# Design review: a minibinder against a Pseudomonadota decarboxylase

The target was a decarboxylase from Pseudomonadota.

Target sequence: MSVETPVKTWADVVVQALKSNEVRLVTYVPDNVLRPLIDAVHADPYFTVICPAREEEAVGITVGAYMAGMRGITLMQTSGFATLPNALASLVRPYQLPLVMLISERGTLGDFQLGQAVVCRTMRPVLTSLGIEHFAIERLDDVEFVVDRMIKQAFSTQEPAAIILSPLLTKKSNTSQ

Starting binder: GPEDVDPEELAKNYTHKEIAAIIKERFKALSKMLREEAAKKGATKESEPEIFIALFRFLWGSLKEIHRLRNQ

Modelled complex:
Amino acid sequence: MSVETPVKTWADVVVQALKSNEVRLVTYVPDNVLRPLIDAVHADPYFTVICPAREEEAVGITVGAYMAGMRGITLMQTSGFATLPNALASLVRPYQLPLVMLISERGTLGDFQLGQAVVCRTMRPVLTSLGIEHFAIERLDDVEFVVDRMIKQAFSTQEPAAIILSPLLTKKSNTSQ
Amino acid sequence: GPEDVDPEELAKNYTHKEIAAIIKERFKALSKMLREEAAKKGATKESEPEIFIALFRFLWGSLKEIHRLRNQ
Repeated sequence: MSVETPVKTWADVVVQALKSNEVRLVTYVPDNVLRPLIDAVHADPYFTVICPAREEEAVGITVGAYMAGMRGITLMQTSGFATLPNALASLVRPYQLPLVMLISERGTLGDFQLGQAVVCRTMRPVLTSLGIEHFAIERLDDVEFVVDRMIKQAFSTQEPAAIILSPLLTKKSNTSQ
Repeated sequence: GPEDVDPEELAKNYTHKEIAAIIKERFKALSKMLREEAAKKGATKESEPEIFIALFRFLWGSLKEIHRLRNQ
């Protein structure tokens, strides 16, 4: 009989950072890399979780929640981010809306989803051109700090922020420290 | 009845910053009121999240319409 040992994953750490920042709403479009986090927030009654058809709608619900006094976060993959620059430039930035995006990075480090390669390569230049603060997390040890600080930055500055989950974090075993 | 945002008035007479502030305050107050009414009924129940999600979509849609009117 084996002893069951709780495993702390990057998704578990994200959940705790969201709760400590009173983020109650999670919007997302499905992604296999984000599945551990998506499953965790669905299982936790603390969160209201919404899966609309498109990333712009997820952003709209999250921003609407902010205007109504509720903190949210939007989860997406690289190709989802690629659909957002117009909404970010035309609505989120000019109206000073603190949108926190959590983006699973696809199309690099041996990810053979070739349809992701160009959107992956352009993501950071687009974020930089839009003046959106972004940080890529590569290590489990950095998840809590980076998620916490990027959320705080977004809400204190009333600007969007992007947290990028590197394959170095999400493709490695979640059982290592 | 619930208060409506008049997008023509906001687009015509207010800056981006003022529009964001007005929308935020009006719907923040309404959202608080809706949460308080739900709590008095003992509801953290199934209908409360759906009501707030519809409100969230409405606020985003209102902002998009104001932006469209402003940039015509």

All structures and binding outcomes here were predicted, and none was checked by experiment.

## A20->G and R57->Q

The binder bearing A20->G and R57->Q was predicted to stick to the target less well than the starting sequence, which remained the working design. Binder A20, in helix 2, had touched target Y95, while R57, in helix 3, had formed a salt bridge with target E57 and rested against I61. The mutant could not be placed reliably. Either the lost charge pair or glycine's tendency to loosen a helix may have been responsible.

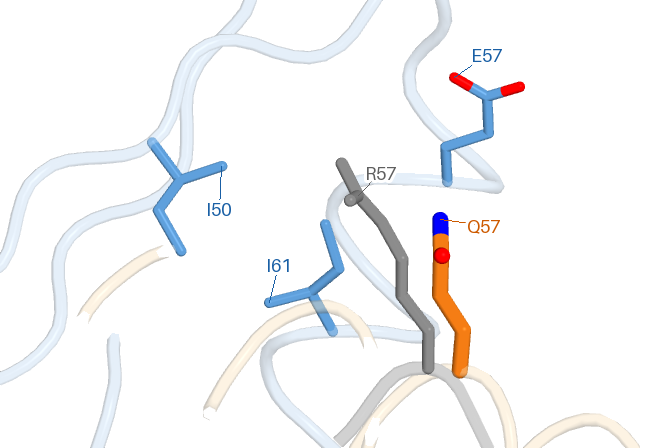
R57->Q near target I50, E57 and I61, with the old side chain gray, the new one orange and target residues blue. The close-ups each come from a single predicted structure, whose polar contacts are dashed; only those that persist from model to model count as bonds in the text.

## F52->I

With F52->I, modelled binding dropped sharply, and no dependable bound structure emerged. Binder F52, in helix 3, had made no consistent target contact in this design, so the contacts did not explain the loss.

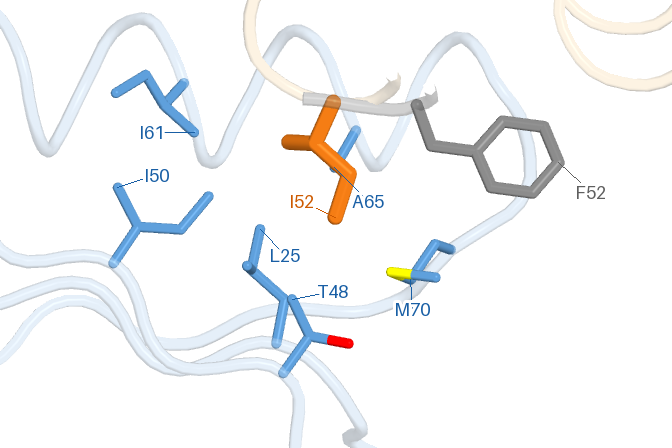
F52->I with target L25, T48, I50, I61, A65 and M70.

## A20->K and L59->V

A20->K with L59->V was predicted to render the binder more potent. Where alanine had reached only target Y95, binder K20 lay against target Y66, M67 and Y95 and hydrogen-bonded to Q158 and the backbone of Y95 and Q96. Lysine plausibly suited this site because its carbon chain could cover nonpolar surface while its amine reached the polar loops.

Binder V59 kept leucine's contacts with target G64 and M67 but gave up A68, which binder F27 picked up. Binder W60 also gained target A87. Neither mutation was tested alone, and both entered the working design.

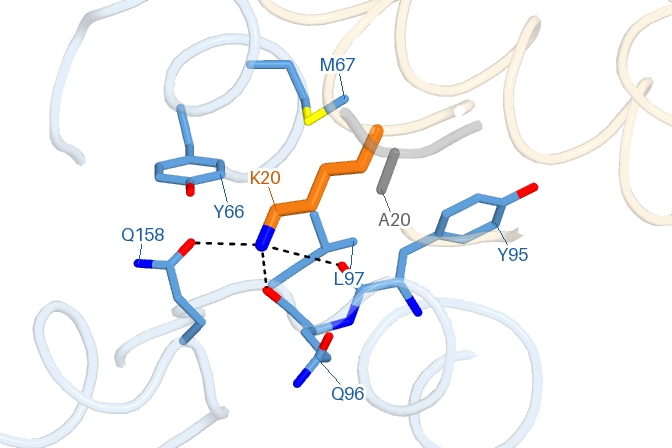
A20->K with target Y66, M67, Y95, Q96 and Q158.

## K20->E and K24->R

The computed effect of K20->E and K24->R on binding was strongly detrimental. Binder K24, one helical turn from K20, had hydrogen-bonded to target Y66 and touched M67. The mutant's placement was uncertain, but glutamate cannot donate lysine's hydrogen bonds, which offered one explanation. The arginine may also have contributed.

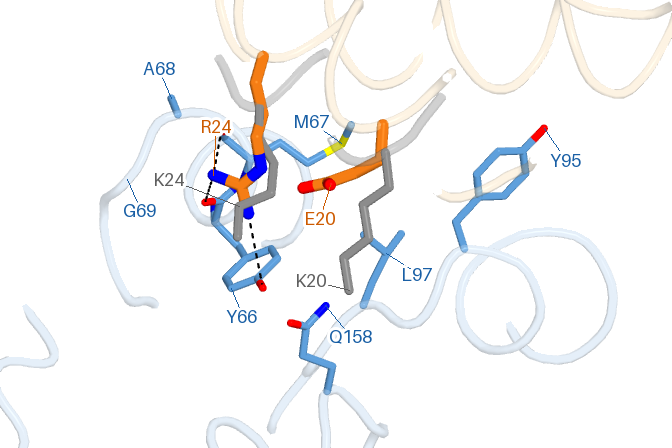
K20->E and K24->R with target Y66, M67, Y95 and Q158.

## K20->N and K64->I

Per the model, K20->N with K64->I probably impaired recognition of the target severely, leaving no trustworthy complex. Asparagine may have been too short to span the contacts of binder K20, and isoleucine could not replace the salt bridge from binder K64 to target E56.

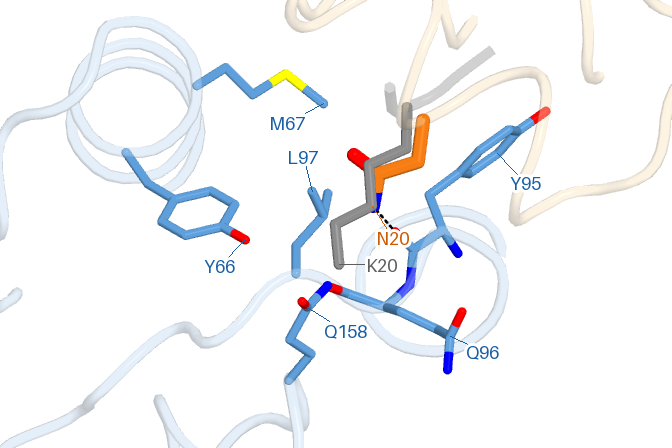
K20->N with target Y66, M67, Y95, Q96 and Q158.

## F56->L and W60->F

For the mutant with F56->L and W60->F, the interface was predicted to bind far worse. Both positions lay in helix 3. Binder F56 had covered target L25, I61, G64, A65, A68 and M70, and binder W60 had met target V59, G60, V63, A87, L91 and V92. No reliable arrangement was found, but the smaller side chains presumably left this nonpolar surface underfilled.

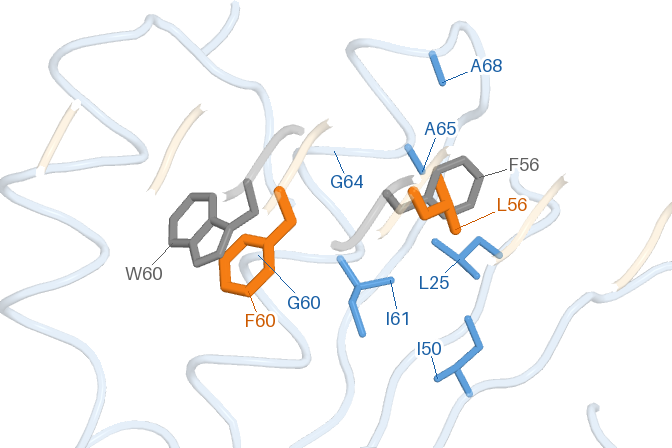
F56->L and W60->F with target L25, G60, I61, G64, A65 and A68.

## K20->I and K24->F

The binder bearing K20->I and K24->F was expected to stick far less well than the working design, and its position on the target was unresolved. Neither new side chain could make the lysines' hydrogen bonds to target Y66, Y95, Q96 and Q158, and nonpolar bulk apparently did not compensate.

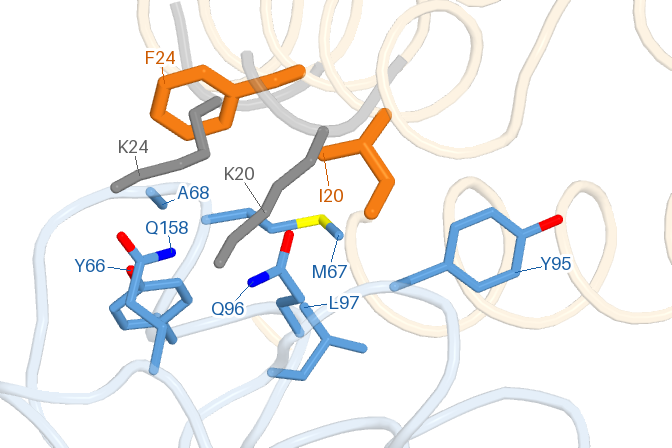
K20->I and K24->F with target Y66, M67, Y95, Q96 and Q158.

## K24->M and F56->Y

With K24->M and F56->Y, modelled binding rose sharply, and both joined the working design. Binder M24 stayed against target Y66 and M67 without lysine's hydrogen bond, suggesting that bond was dispensable. Binder Y56 retained target I61, G64, A65, A68 and M70 but lost L25.

Elsewhere, binder K20 exchanged its packing against target Y66, M67 and Y95 for L97, while binder K28 and H67 gained target G69 and Y95, respectively. Flexible, uncharged methionine may have suited its nonpolar neighbors, but the contacts did not explain the size of the gain or show which mutation supplied it.

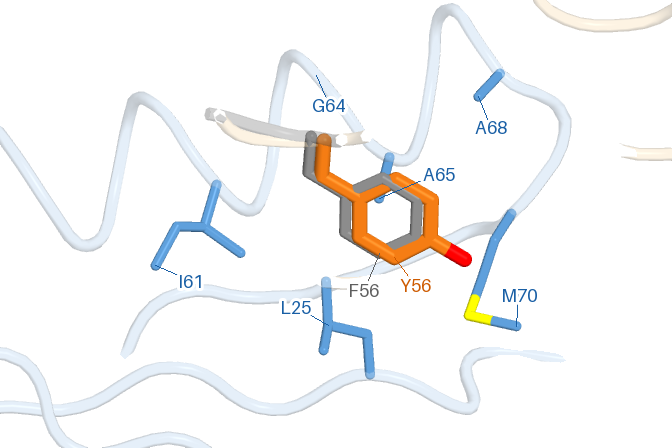
F56->Y with target L25, I61, G64, A65, A68 and M70.

## F27->A

F27->A was predicted to make the binder far more potent and was carried into the working design. Binder F27, in helix 2, had touched only target A68, whereas alanine met both M67 and A68. Binder K20 returned from target L97 to Y66 and M67, adding a hydrogen bond to Y66, while binder M24 and K28 lost target Y66 and G69, respectively. Removing the bulky ring probably let the helix settle closer to the target.

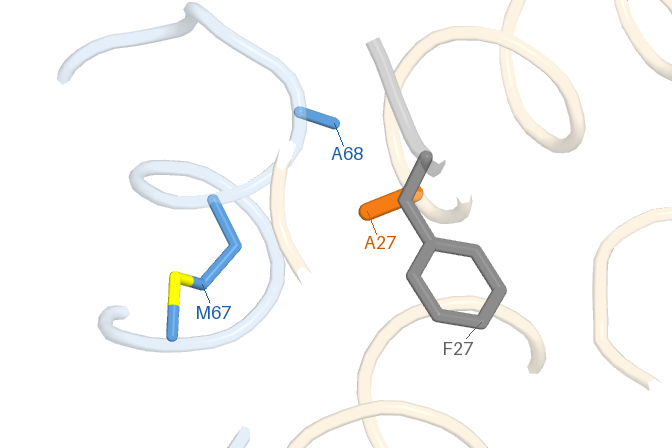
F27->A with target M67 and A68.

## K20->T and W60->Q

The predicted effect of K20->T and W60->Q on binding was detrimental. Binder T20 touched target M67 and hydrogen-bonded to the Y95 backbone, but lacked lysine's bonds to Y66, Q96 and Q158. Binder W60 had hydrogen-bonded to target E56 and covered V59, G60, V63, A87 and L91; glutamine only grazed E56, G60 and L91. Lost reach at either position could have mattered.

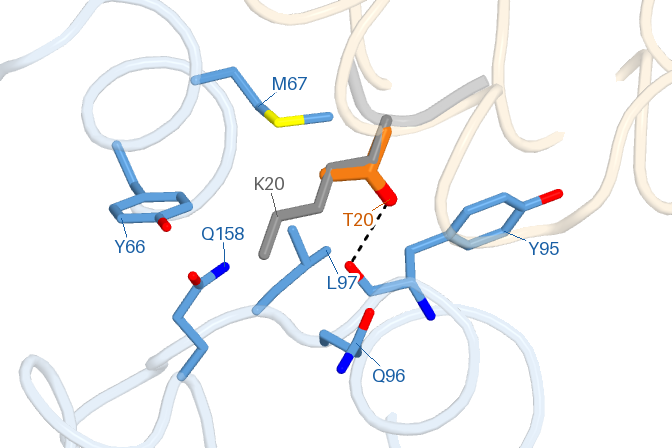
K20->T with target Y66, M67, Y95, Q96 and Q158.

## K64->R

Per the model, K64->R probably left recognition intact. Binder K64's salt bridge with target E56 gave way to glancing contacts with E56 and L91, suggesting that a steady bridge was not essential. The working design kept lysine.

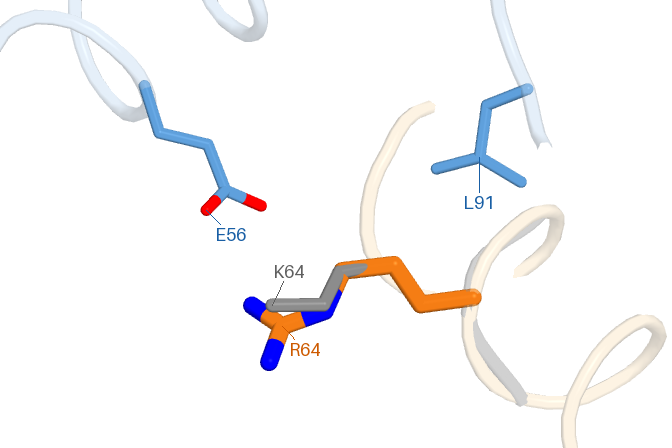
K64->R with target E56 and L91.

## P49->H and I53->A

For the mutant with P49->H and I53->A, the interface was computed to bind about the same, and neither mutation was kept. Binder P49 had rested on target T48, while histidine only brushed T48, V49 and I50. Binder A53 lost isoleucine's contact with target I61. Binder R35 also left target M70, and binder K45 lost its hydrogen bond to the target P45 backbone. These contacts appeared to contribute little.

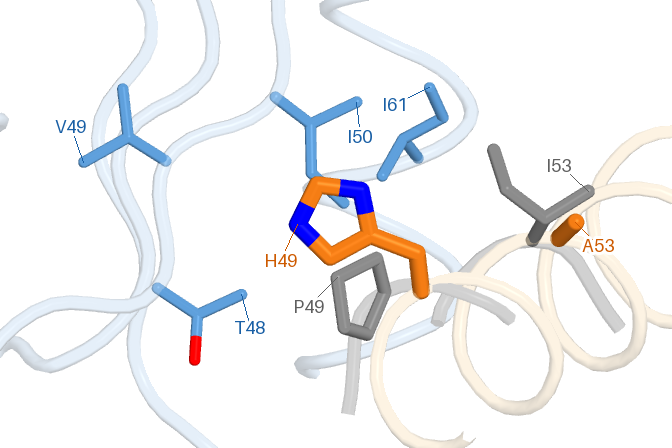
P49->H and I53->A with target T48, V49, I50 and I61.

## H16->K and R26->N

The binder bearing H16->K and R26->N was predicted to stick about as well as the working design, which was retained. Binder K16 lay against target P94 and Y95 as histidine had, and position 26 made no lasting contact with either side chain. Binder K20 lost its packing against target Y95 at no evident cost.

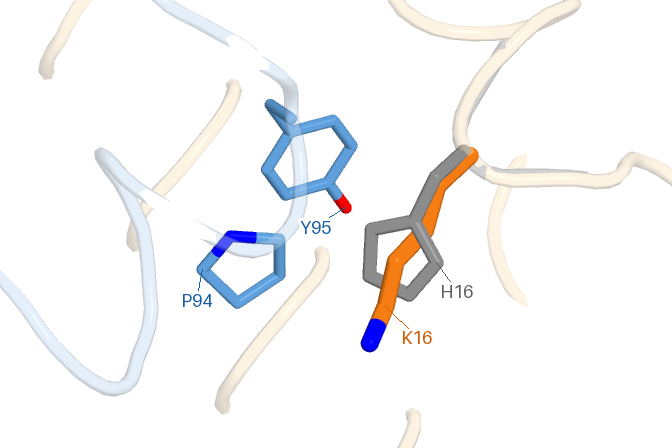
H16->K with target P94 and Y95.

## K20->V and W60->Q

With K20->V and W60->Q, modelled binding fell steeply. Binder V20 touched target M67 and Y95 without hydrogen bonds, and binder Q60 had no stable contact. Binder I19, R35 and I53 lost their partners, although P49 gained target I50. Target R24 formed a salt bridge with binder E48 but also lay near the like-charged binder K45. The same glutamine had cost less alongside T20, suggesting that hydrogen bonding at position 20 helped.

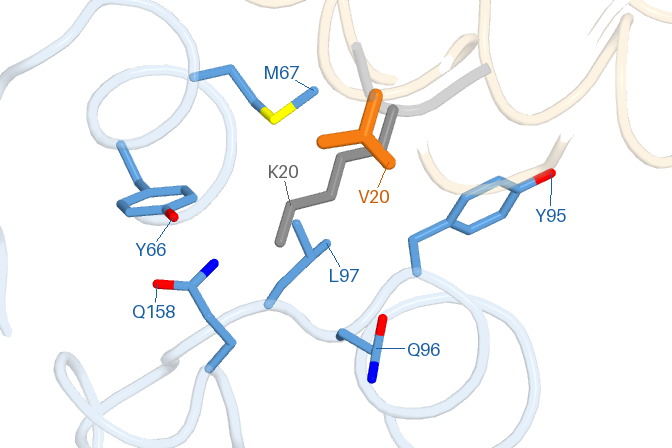
K20->V with target Y66, M67, Y95, Q96 and Q158.

## H16->P and F52->I

H16->P with F52->I was predicted to leave the binder about equally potent, and neither was adopted. Binder P16 kept target Y95 but lost P94. Binder F52 by now contacted target L25, T48, I50, A65 and M70, and isoleucine retained all but A65. Binder I53 gained target I50, while binder K20, R35 and P49 shed some packing. F52->I had been very costly in the starting sequence, so the remodelled interface may have cushioned it, though an effect of the proline was not excluded.

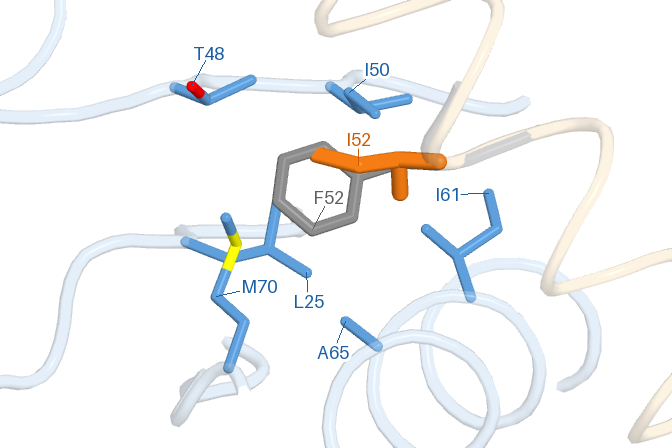
F52->I with target L25, T48, I50, I61, A65 and M70.

## Y56->Q and W60->L

The computed effect of Y56->Q and W60->L on binding was unfavorable. Binder Q56 kept tyrosine's contacts with target G60 and I61 but lost E57. Binder L60 reached only target G60 and L91, without tryptophan's hydrogen bond to E56. Binder L55, V59 and H67 also lost contacts, though M24 and P49 gained some. Smaller side chains again seemed to cover the target's helices poorly.

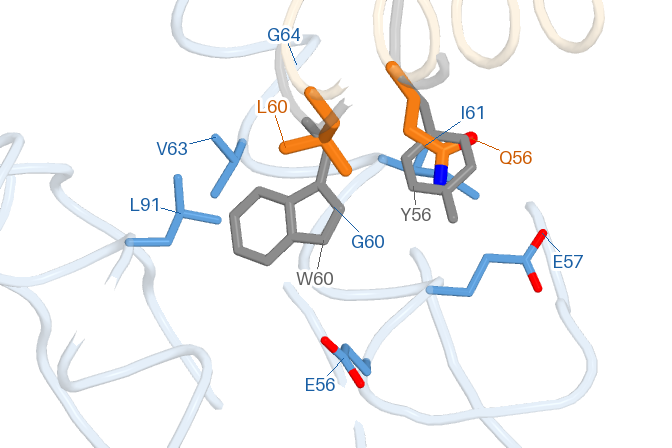
Y56->Q and W60->L with target E56, E57, G60, I61, V63 and L91.

## The best design and what the target wants

The best design came from the F27->A mutant and also carried A20->K, K24->M, F56->Y and L59->V. Its interface was confidently modelled, and it was predicted to bind far better than the start.

Final binder: GPEDVDPEELAKNYTHKEIKAIIMERAKALSKMLREEAAKKGATKESEPEIFIALYRFVWGSLKEIHRLRNQ

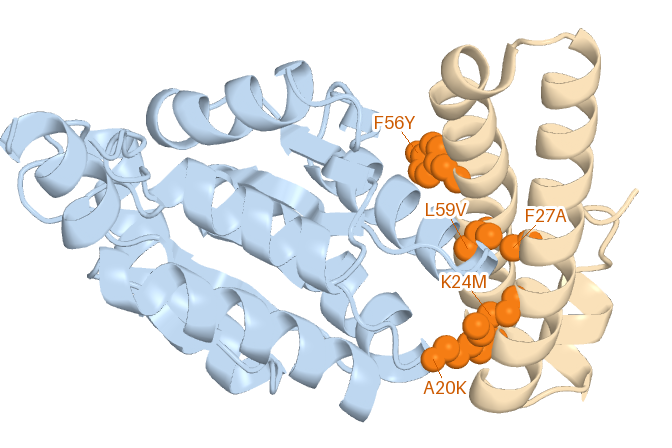
The final complex, with the target pale blue, the binder pale orange and side chains that differ from the start as orange spheres.

In binder helix 2, the predictions favored lysine at 20, a long hydrogen-bond donor reaching target Y66, Q96 and Q158, along with methionine at 24 and a small residue at 27 facing target M67 and A68. In helix 3, they favored tyrosine at 56 and tryptophan at 60 over target G60, I61, V63 and L91, with compact valine at binder position 59. Among the gains, only alanine at 27 was isolated.

Binder positions 16, 26, 49 and 53 tolerated the substitutions tried, 64 accepted arginine, and 52 depended on context. The predictions argued against phenylalanine at 27, against shorter or acidic replacements for K20, and against shrinking the aromatic pair at 56 and 60.